# Side-chain swaps in a minibinder against a DUF11 domain-containing protein

The target is a DUF11 domain-containing protein from Lentzea guizhouensis.

Target sequence: MMNNPPDVTMASNGPPQTVTVTMSNIGSAPAPPPRLTLTLPDDIKTVGAGSTGAGEAGCPAGKGQVTCSAGELGAGESVRFVLRLNAGPKAASGVITGVTDTGLRVRFQVTVTPK

Starting minibinder sequence: SLFDEFARKIDARGYRVTGFRFDDAPEGDIPISIENPRTGLVVKMALEEDGRFYLKSVLRRDPNNPNPPPLYLDDDPPFDSVDAAVDRVVELLQ

Computed backbone of the complex, before any changes:
């Protein structure tokens, strides 16, 4: 399945890693603001990356389940959901899954290495 | 593409169409929303990897509820052509 972001590798207790999920409205009409809800493995968390540029939507800090929100997505426009991920001392490799309120699904592997 | 042909024909009828995909993986299913702006009826559909259009639901837009309960739709087989899918959408949105 090629609709996932690339797998990510991070060190336990290491620096945060940035991942983006980019979604497009390929229709001809504007869409209401999309939201992406992520389910994170134990001891893997987001550390906050608020929206920083045009076309970007920062995911808030959180664990377990995190919802990232964008603005209205016009026809032909894209949004980049920006995730900053951190693996804690007990984190193990796992899978992040996500679903948008527009019906798309995302899945990617997180590989956690010992520090 | 099949989605572009579908969207063009829907646009010609004066309806509003959105379709969504991830930029890194254009081969996945495309969730589709088609609205009649005069009535607020919305058809939810998907163009799936097999090249067929699958009807999912019909709902009425509610400004106070972004997730209104769907109107019941049952028993539609997938559509093998753009024209068949467009005809069904137009029928449902009238």
């Amino acid at each position: 399945m090629m609709n996932n972001p690339p797998d990510v590798t991070m060190a336990s207790n290491g620096p945060p890693q940035t991942v983006t999920v980019t979604m497009s409205n390929i229709g001809s009409a504007p869409a209401p603001p999309p939201r992406l809800t992520l389910t994170l493995p134990d001891d893997i968390k987001t550390v906050g990356a608020g929206s920083t540029g045009a076309g970007e939507a920062g995911c808030p800090a959180g664990k377990g389940q995190v919802t990232c929100s964008a603005g209205e997505l016009g026809a032909g426009e894209s949004v980049r959901f920006v995730l900053r991920l951190n693996a804690g001392p007990k984190a193990a490799s796992g899978v992040i899954t996500g679903v948008t309120d527009t019906g798309l699904r995302v899945r990617f592997q997180v590989t956690v290495t010992p520090k | 593409s099949l989605f572009d042909e579908f969207a063009r024909k829907i646009d010609a009828r004066g309806y509003r169409v959105t379709g969504f995909r991830f930029d890194d993986a254009p081969e996945g299913d495309i969730p589709i929303s088609i609205e009649n702006p005069r009535t607020g009826l919305v058809v939810k559909m998907a163009l799936e990897e097999d090249g067929r259009f699958y009807l999912k639901s019909v709902l009425r837009r509610d400004p106070n509820n972004p997730n209104p309960p769907p109107l019941y739709l049952d028993d539609d087989p997938p559509f093998d052509s753009v024209d068949a899918a467009v005809d069904r959408v137009v029928e449902l949105l009238q």

All structures and binding outcomes described here are computed predictions, not measurements.

## F20L

Phe20, in the binder's first strand, packs against target Met23, Asn25, Ala31, Thr102 and Leu104. With leucine there, the mutant ranks worse than the starting design, which remains the current lead. Leu20 keeps only Asn25 and Thr102, and binder Pro31 loses target Gly103. The smaller side chain probably underfills the site in this setting.

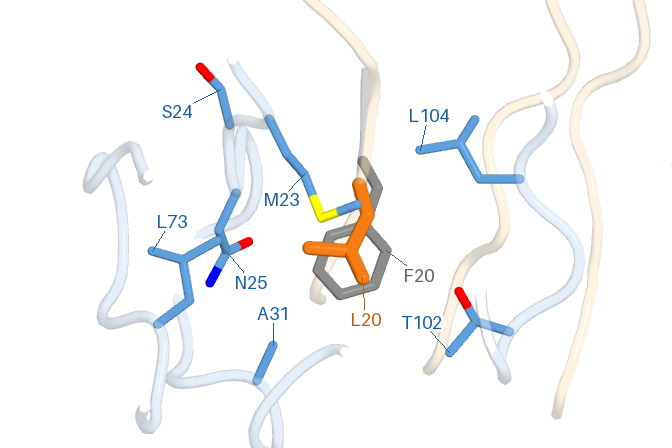
F20L near target Met23, Asn25, Ala31, Thr102 and Leu104, with the old side chain gray, the new one orange and target residues blue. The close-ups each come from a single predicted structure, whose polar contacts are dashed; a bond that most other predictions lack is treated as absent in the text.

## D24S

Binder Asp24 lies in a loop and has no consistent target contact. The swap to serine leaves the ranking essentially unchanged and is not kept. Ser24 packs against and hydrogen-bonds to target Asn4, but polar bonds in a flexible region may gain little over bonds to water.

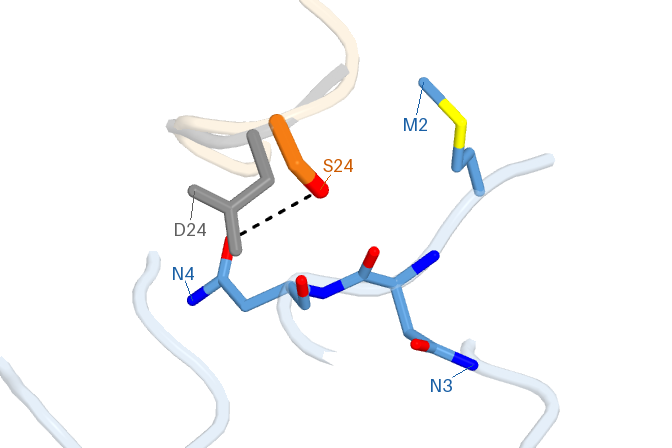
D24S beside target Met2, Asn3 and Asn4.

## F3Y

Phe3, in the binder's first helix, rests against the target loop residues Ile26 and Gly27. Tyrosine is predicted to weaken binding greatly and is dropped. The mutant has no reliable modelled pose, so contacts cannot show why the added hydroxyl is costly.

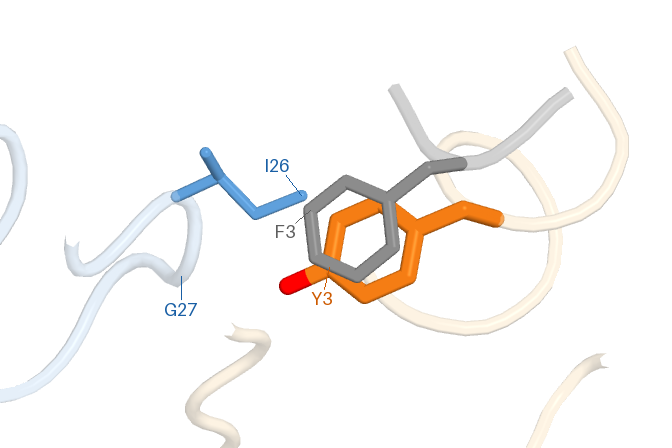
F3Y beside target Ile26 and Gly27.

## D29S

Binder Asp29, a loop residue, only grazes target Leu104. The predicted effect of serine is neutral, and the current lead stands. Ser29 brushes target Met1 and Leu104, suggesting a position too peripheral for its charge to matter.

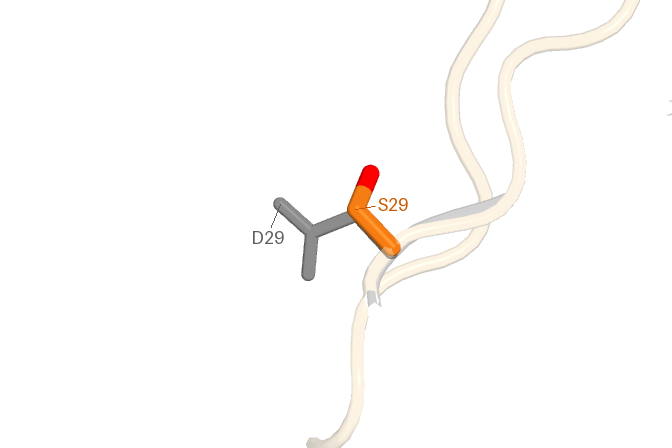
D29S, with no target residue near enough to be drawn.

## P31A

Pro31, in the binder's second strand, contacts target Thr102, Gly103 and Leu104. With alanine, the modelled interface improves, and this mutant becomes the current lead. Binder Ala31 keeps Thr102 and Leu104, while binder Phe20 exchanges target Leu104 for Leu73. Removing the proline ring may relax the strand and let neighboring side chains settle differently.

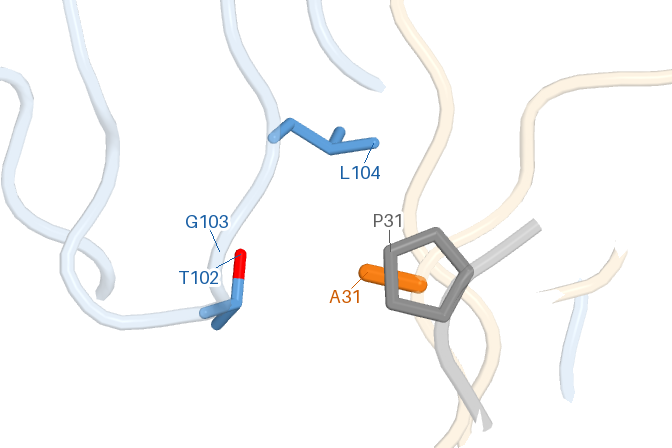
P31A facing target Thr102, Gly103 and Leu104.

## F3Y on the P31A background

Binder Phe3 still lies against target Ile26 and Gly27 when tyrosine is tried again. The mutant ranks far worse than the current lead and is discarded. Once more no dependable pose emerges, leaving the cause unresolved.

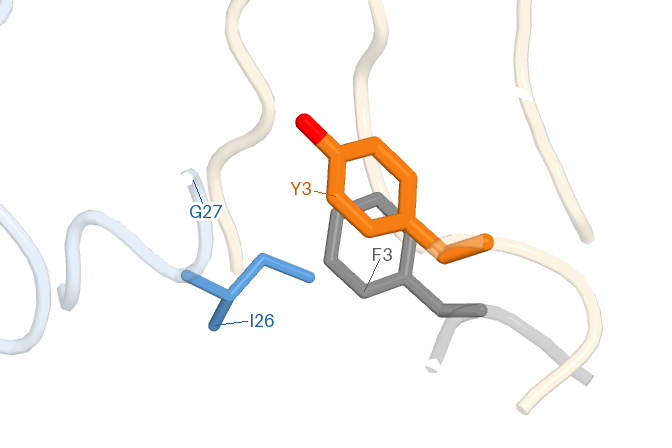
F3Y next to target Ile26 and Gly27.

## F20L on the P31A background

Binder Phe20 now touches target Met23, Asn25, Ala31, Leu73 and Thr102. Here the leucine mutant is predicted to bind more tightly, so the current lead carries both P31A and F20L. Leu20 gives up Leu73 and Thr102 but holds Met23 and Ala31 of the target, which it lost earlier, along with Asn25. Only binder position 31 differs between the two tests, so alanine there probably lets leucine seat properly.

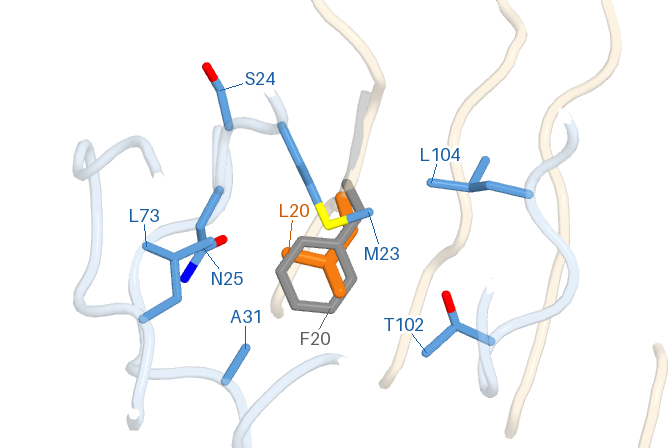
F20L among target Met23, Asn25, Ala31, Leu73, Thr102 and Leu104.

## K44R

Lys44, in the binder's third strand, makes no lasting contact with the target. Arginine ranks about the same and is not adopted. It just reaches target Asp101 and Thr102, apparently too loosely to profit from the opposite charge on Asp101.

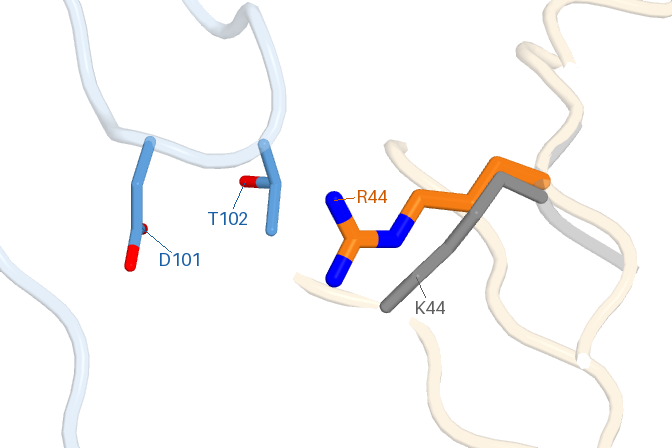
K44R near target Asp101 and Thr102.

## F3Y on the P31A and F20L background

In the current lead, binder Phe3 continues to cover target Ile26 and Gly27. This time tyrosine has no appreciable predicted effect, and phenylalanine stays. Tyr3 makes the same contacts, so the hydroxyl can be accommodated. Leu20 may steady the interface enough to tolerate it, although the local contacts do not explain the difference.

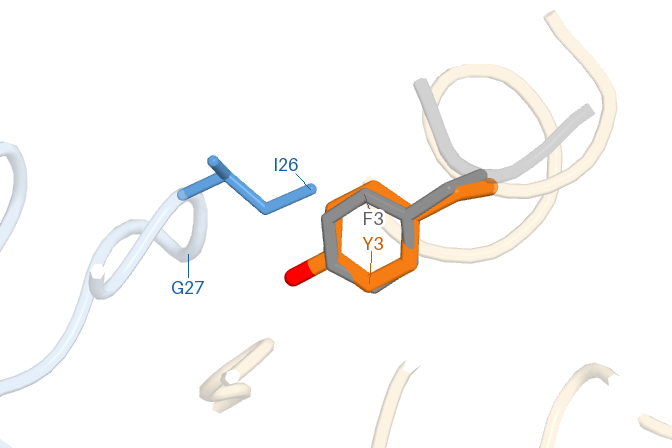
F3Y against target Ile26 and Gly27.

## V17I

Val17, in the binder's first strand, forms backbone hydrogen bonds with target Ser28 and Ala29. The modelled interface is much the same with isoleucine, which is not retained. The bonds persist, as might be expected of another beta-branched residue well suited to a strand.

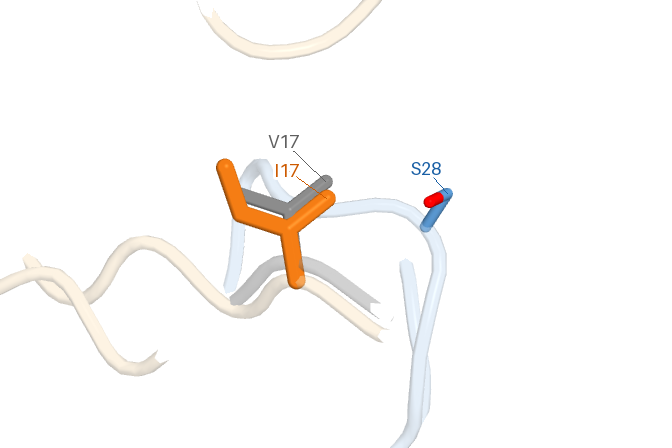
V17I beside target Ser28.

## G19N

Gly19, in the same binder strand, hydrogen-bonds through its backbone to target Asn25 and Ile26. With asparagine, the modelled interface deteriorates sharply, and the swap is rejected. No credible pose is obtained. A side chain may crowd the close approach that glycine allows.

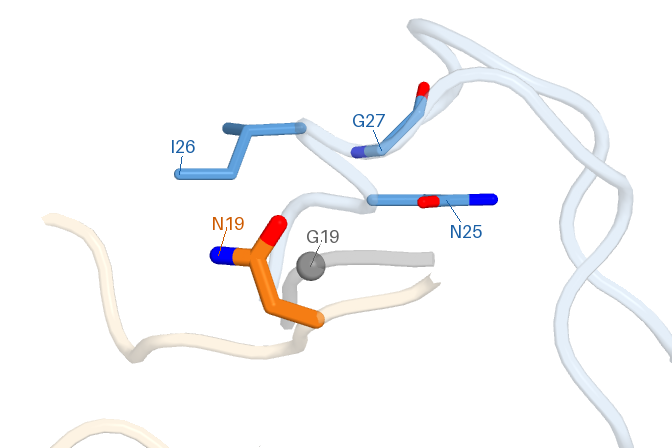
G19N near target Asn25, Ile26 and Gly27.

## R16H

Arg16, in the binder's first strand, leans on target Ala29. Histidine neither raises nor lowers the ranking appreciably, so arginine stays. His16 also meets Ala29, suggesting that this contact needs neither a long side chain nor a full positive charge.

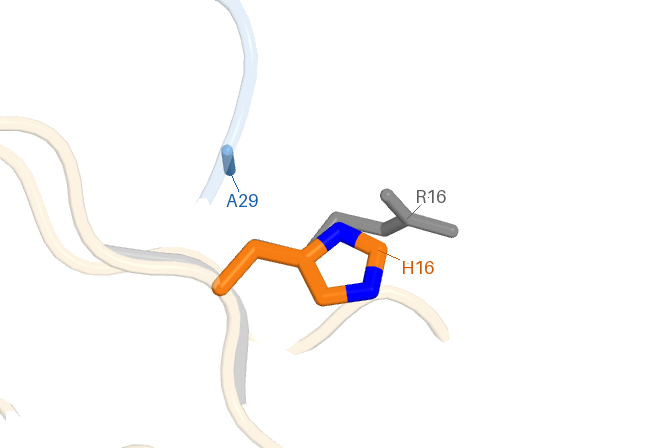
R16H beside target Ala29.

## V17F

Binder Val17 pairs through its backbone with target Ser28 and Ala29. The predicted effect of phenylalanine is negative, and the current lead is unchanged. Phe17 preserves the pairing and adds packing against target Gly27 and Ser28, but binder Phe3 loses Gly27. The new ring probably competes with the helix for this loop.

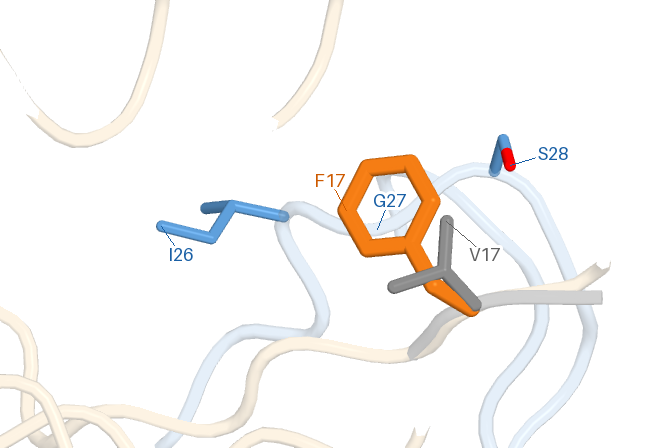
F17 of the V17F mutant near target Ile26, Gly27 and Ser28.

## G19Y

Tyrosine replaces binder Gly19, whose backbone bonds to target Asn25 and Ile26. This mutant is predicted to bind more weakly and is set aside. Tyr19 keeps the Ile26 bond and packs on Ile26 and Gly27, but the Asn25 bond disappears. Binder Phe3, Asp11 and Leu20 also lose target Gly27, Ser28 and Met23, respectively. Making room for the ring appears to disturb the surrounding fit.

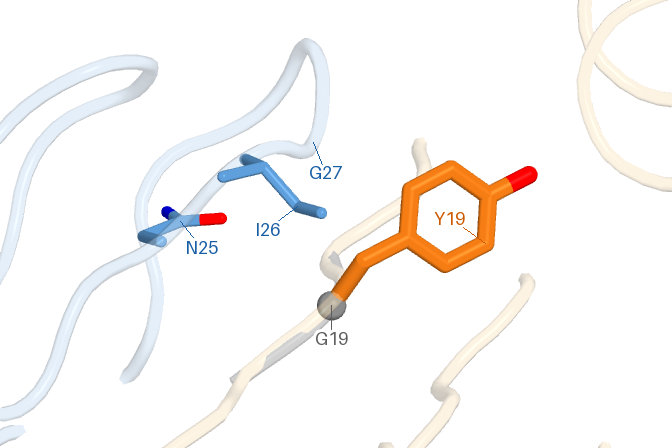
G19Y near target Asn25, Ile26 and Gly27.

## V17K

Lysine takes the place of binder Val17, the backbone partner of target Ser28 and Ala29. The mutant ranks worse, so valine remains. Lys17 retains the pairing and adds a hydrogen bond to Ser28, while binder Asp11 loses its own bond to Ser28 and binder Phe3 loses target Gly27. Like phenylalanine, this longer side chain seems to displace helix contacts.

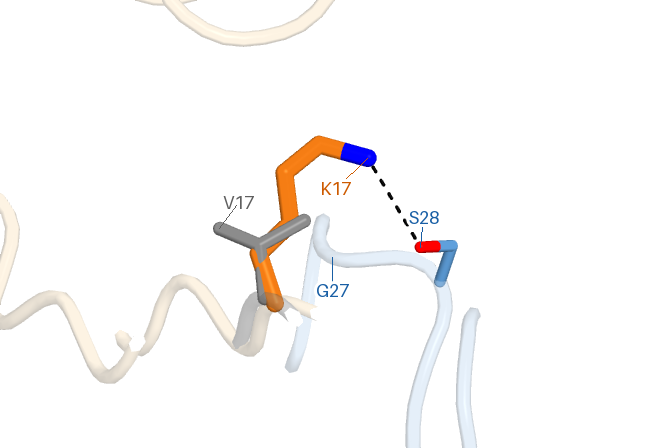
V17K beside target Gly27 and Ser28.

## D23E

Asp23, in a binder loop, packs against target Thr22, pairs with its backbone and hydrogen-bonds to target Ser24. Glutamate leaves predicted binding about level and is not carried forward. Glu23 preserves these interactions and adds packing on Ser24, so either acidic side chain appears to fit.

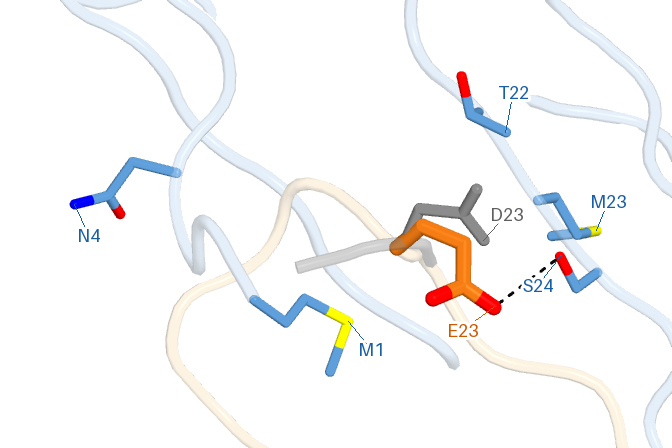
D23E near target Asn4, Thr22, Met23 and Ser24.

## G19L

Binder Gly19, with its backbone bonds to target Asn25 and Ile26, is swapped for leucine. The predicted effect is strongly negative, and glycine stays. No trustworthy pose results. Polar, aromatic and aliphatic replacements all rank below glycine, which suggests a lack of room, though size alone cannot explain why tyrosine costs least.

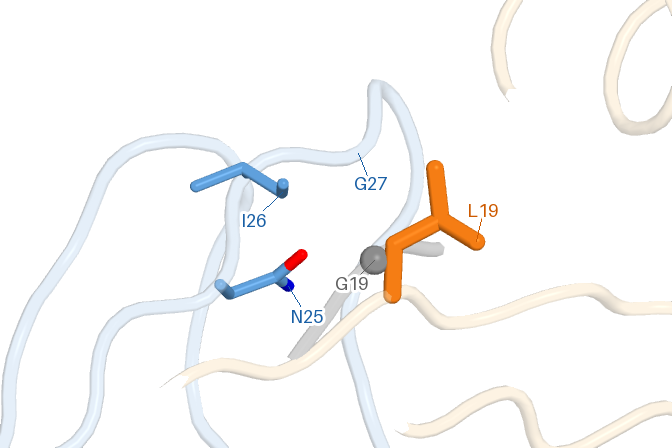
G19L near target Asn25, Ile26 and Gly27.

## P26V

Binder Pro26 sits in a loop without stable target contacts. Valine makes no real difference to the ranking and is not kept. It merely skims target Met1, probably too little contact to matter.

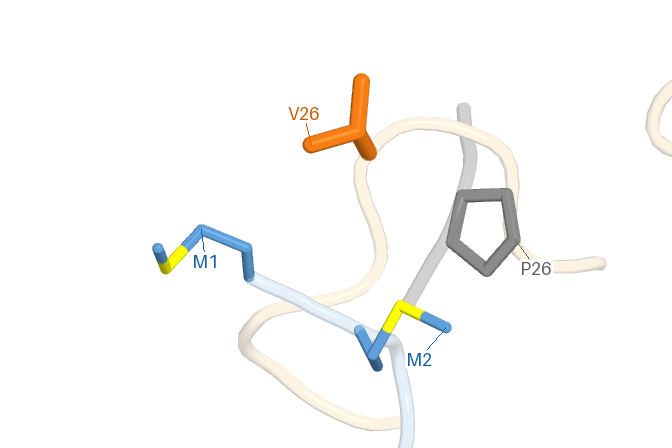
P26V near target Met1 and Met2.

## The best design and what the target favors

The best design carries P31A and F20L. It ranks far better than the starting design, and its interface is predicted with confidence.

Final sequence: SLFDEFARKIDARGYRVTGLRFDDAPEGDIAISIENPRTGLVVKMALEEDGRFYLKSVLRRDPNNPNPPPLYLDDDPPFDSVDAAVDRVVELLQ

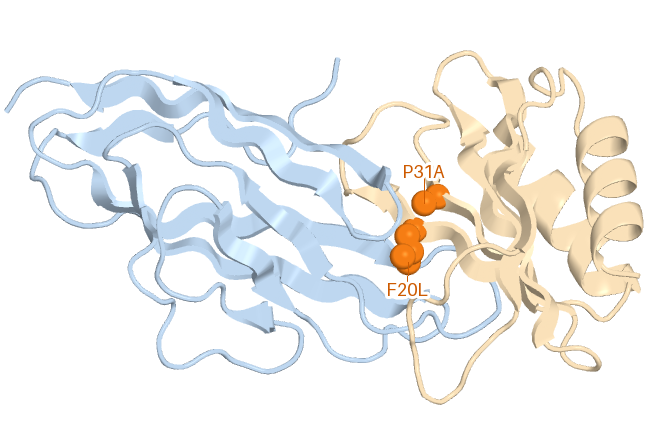
The whole final complex, with the target pale blue, the binder pale orange and the side chains that differ from the start shown as orange spheres.

The predictions favor a binder strand that pairs with the target from Thr22 to Ala29, using the backbones of binder Val17, Gly19, Arg21 and Asp23. Position 19 favors glycine over every replacement tried. Position 17 favors a compact, beta-branched residue, either valine or isoleucine.

Nonpolar packing supports this pairing. Binder Leu20 covers target Met23, Asn25 and Ala31, but is favored over phenylalanine only with alanine in place of proline at binder position 31, which faces target Thr102 and Leu104. Binder Phe22, which is never varied, spans target Val21, Met23, Thr100 and Leu104 to Val106. From the helix, Phe3 covers target Ile26 and Gly27, and Asp11 bonds to target Ser28. Phenylalanine is the safer choice at position 3, since tyrosine is tolerated only with both retained swaps present.

The swaps tried at binder positions 16, 23, 24, 26, 29 and 44 are predicted to matter little. The models argue against adding a side chain at 19 or a long or bulky one at 17, where new contacts can come at the expense of those already holding the target's Gly27 and Ser28.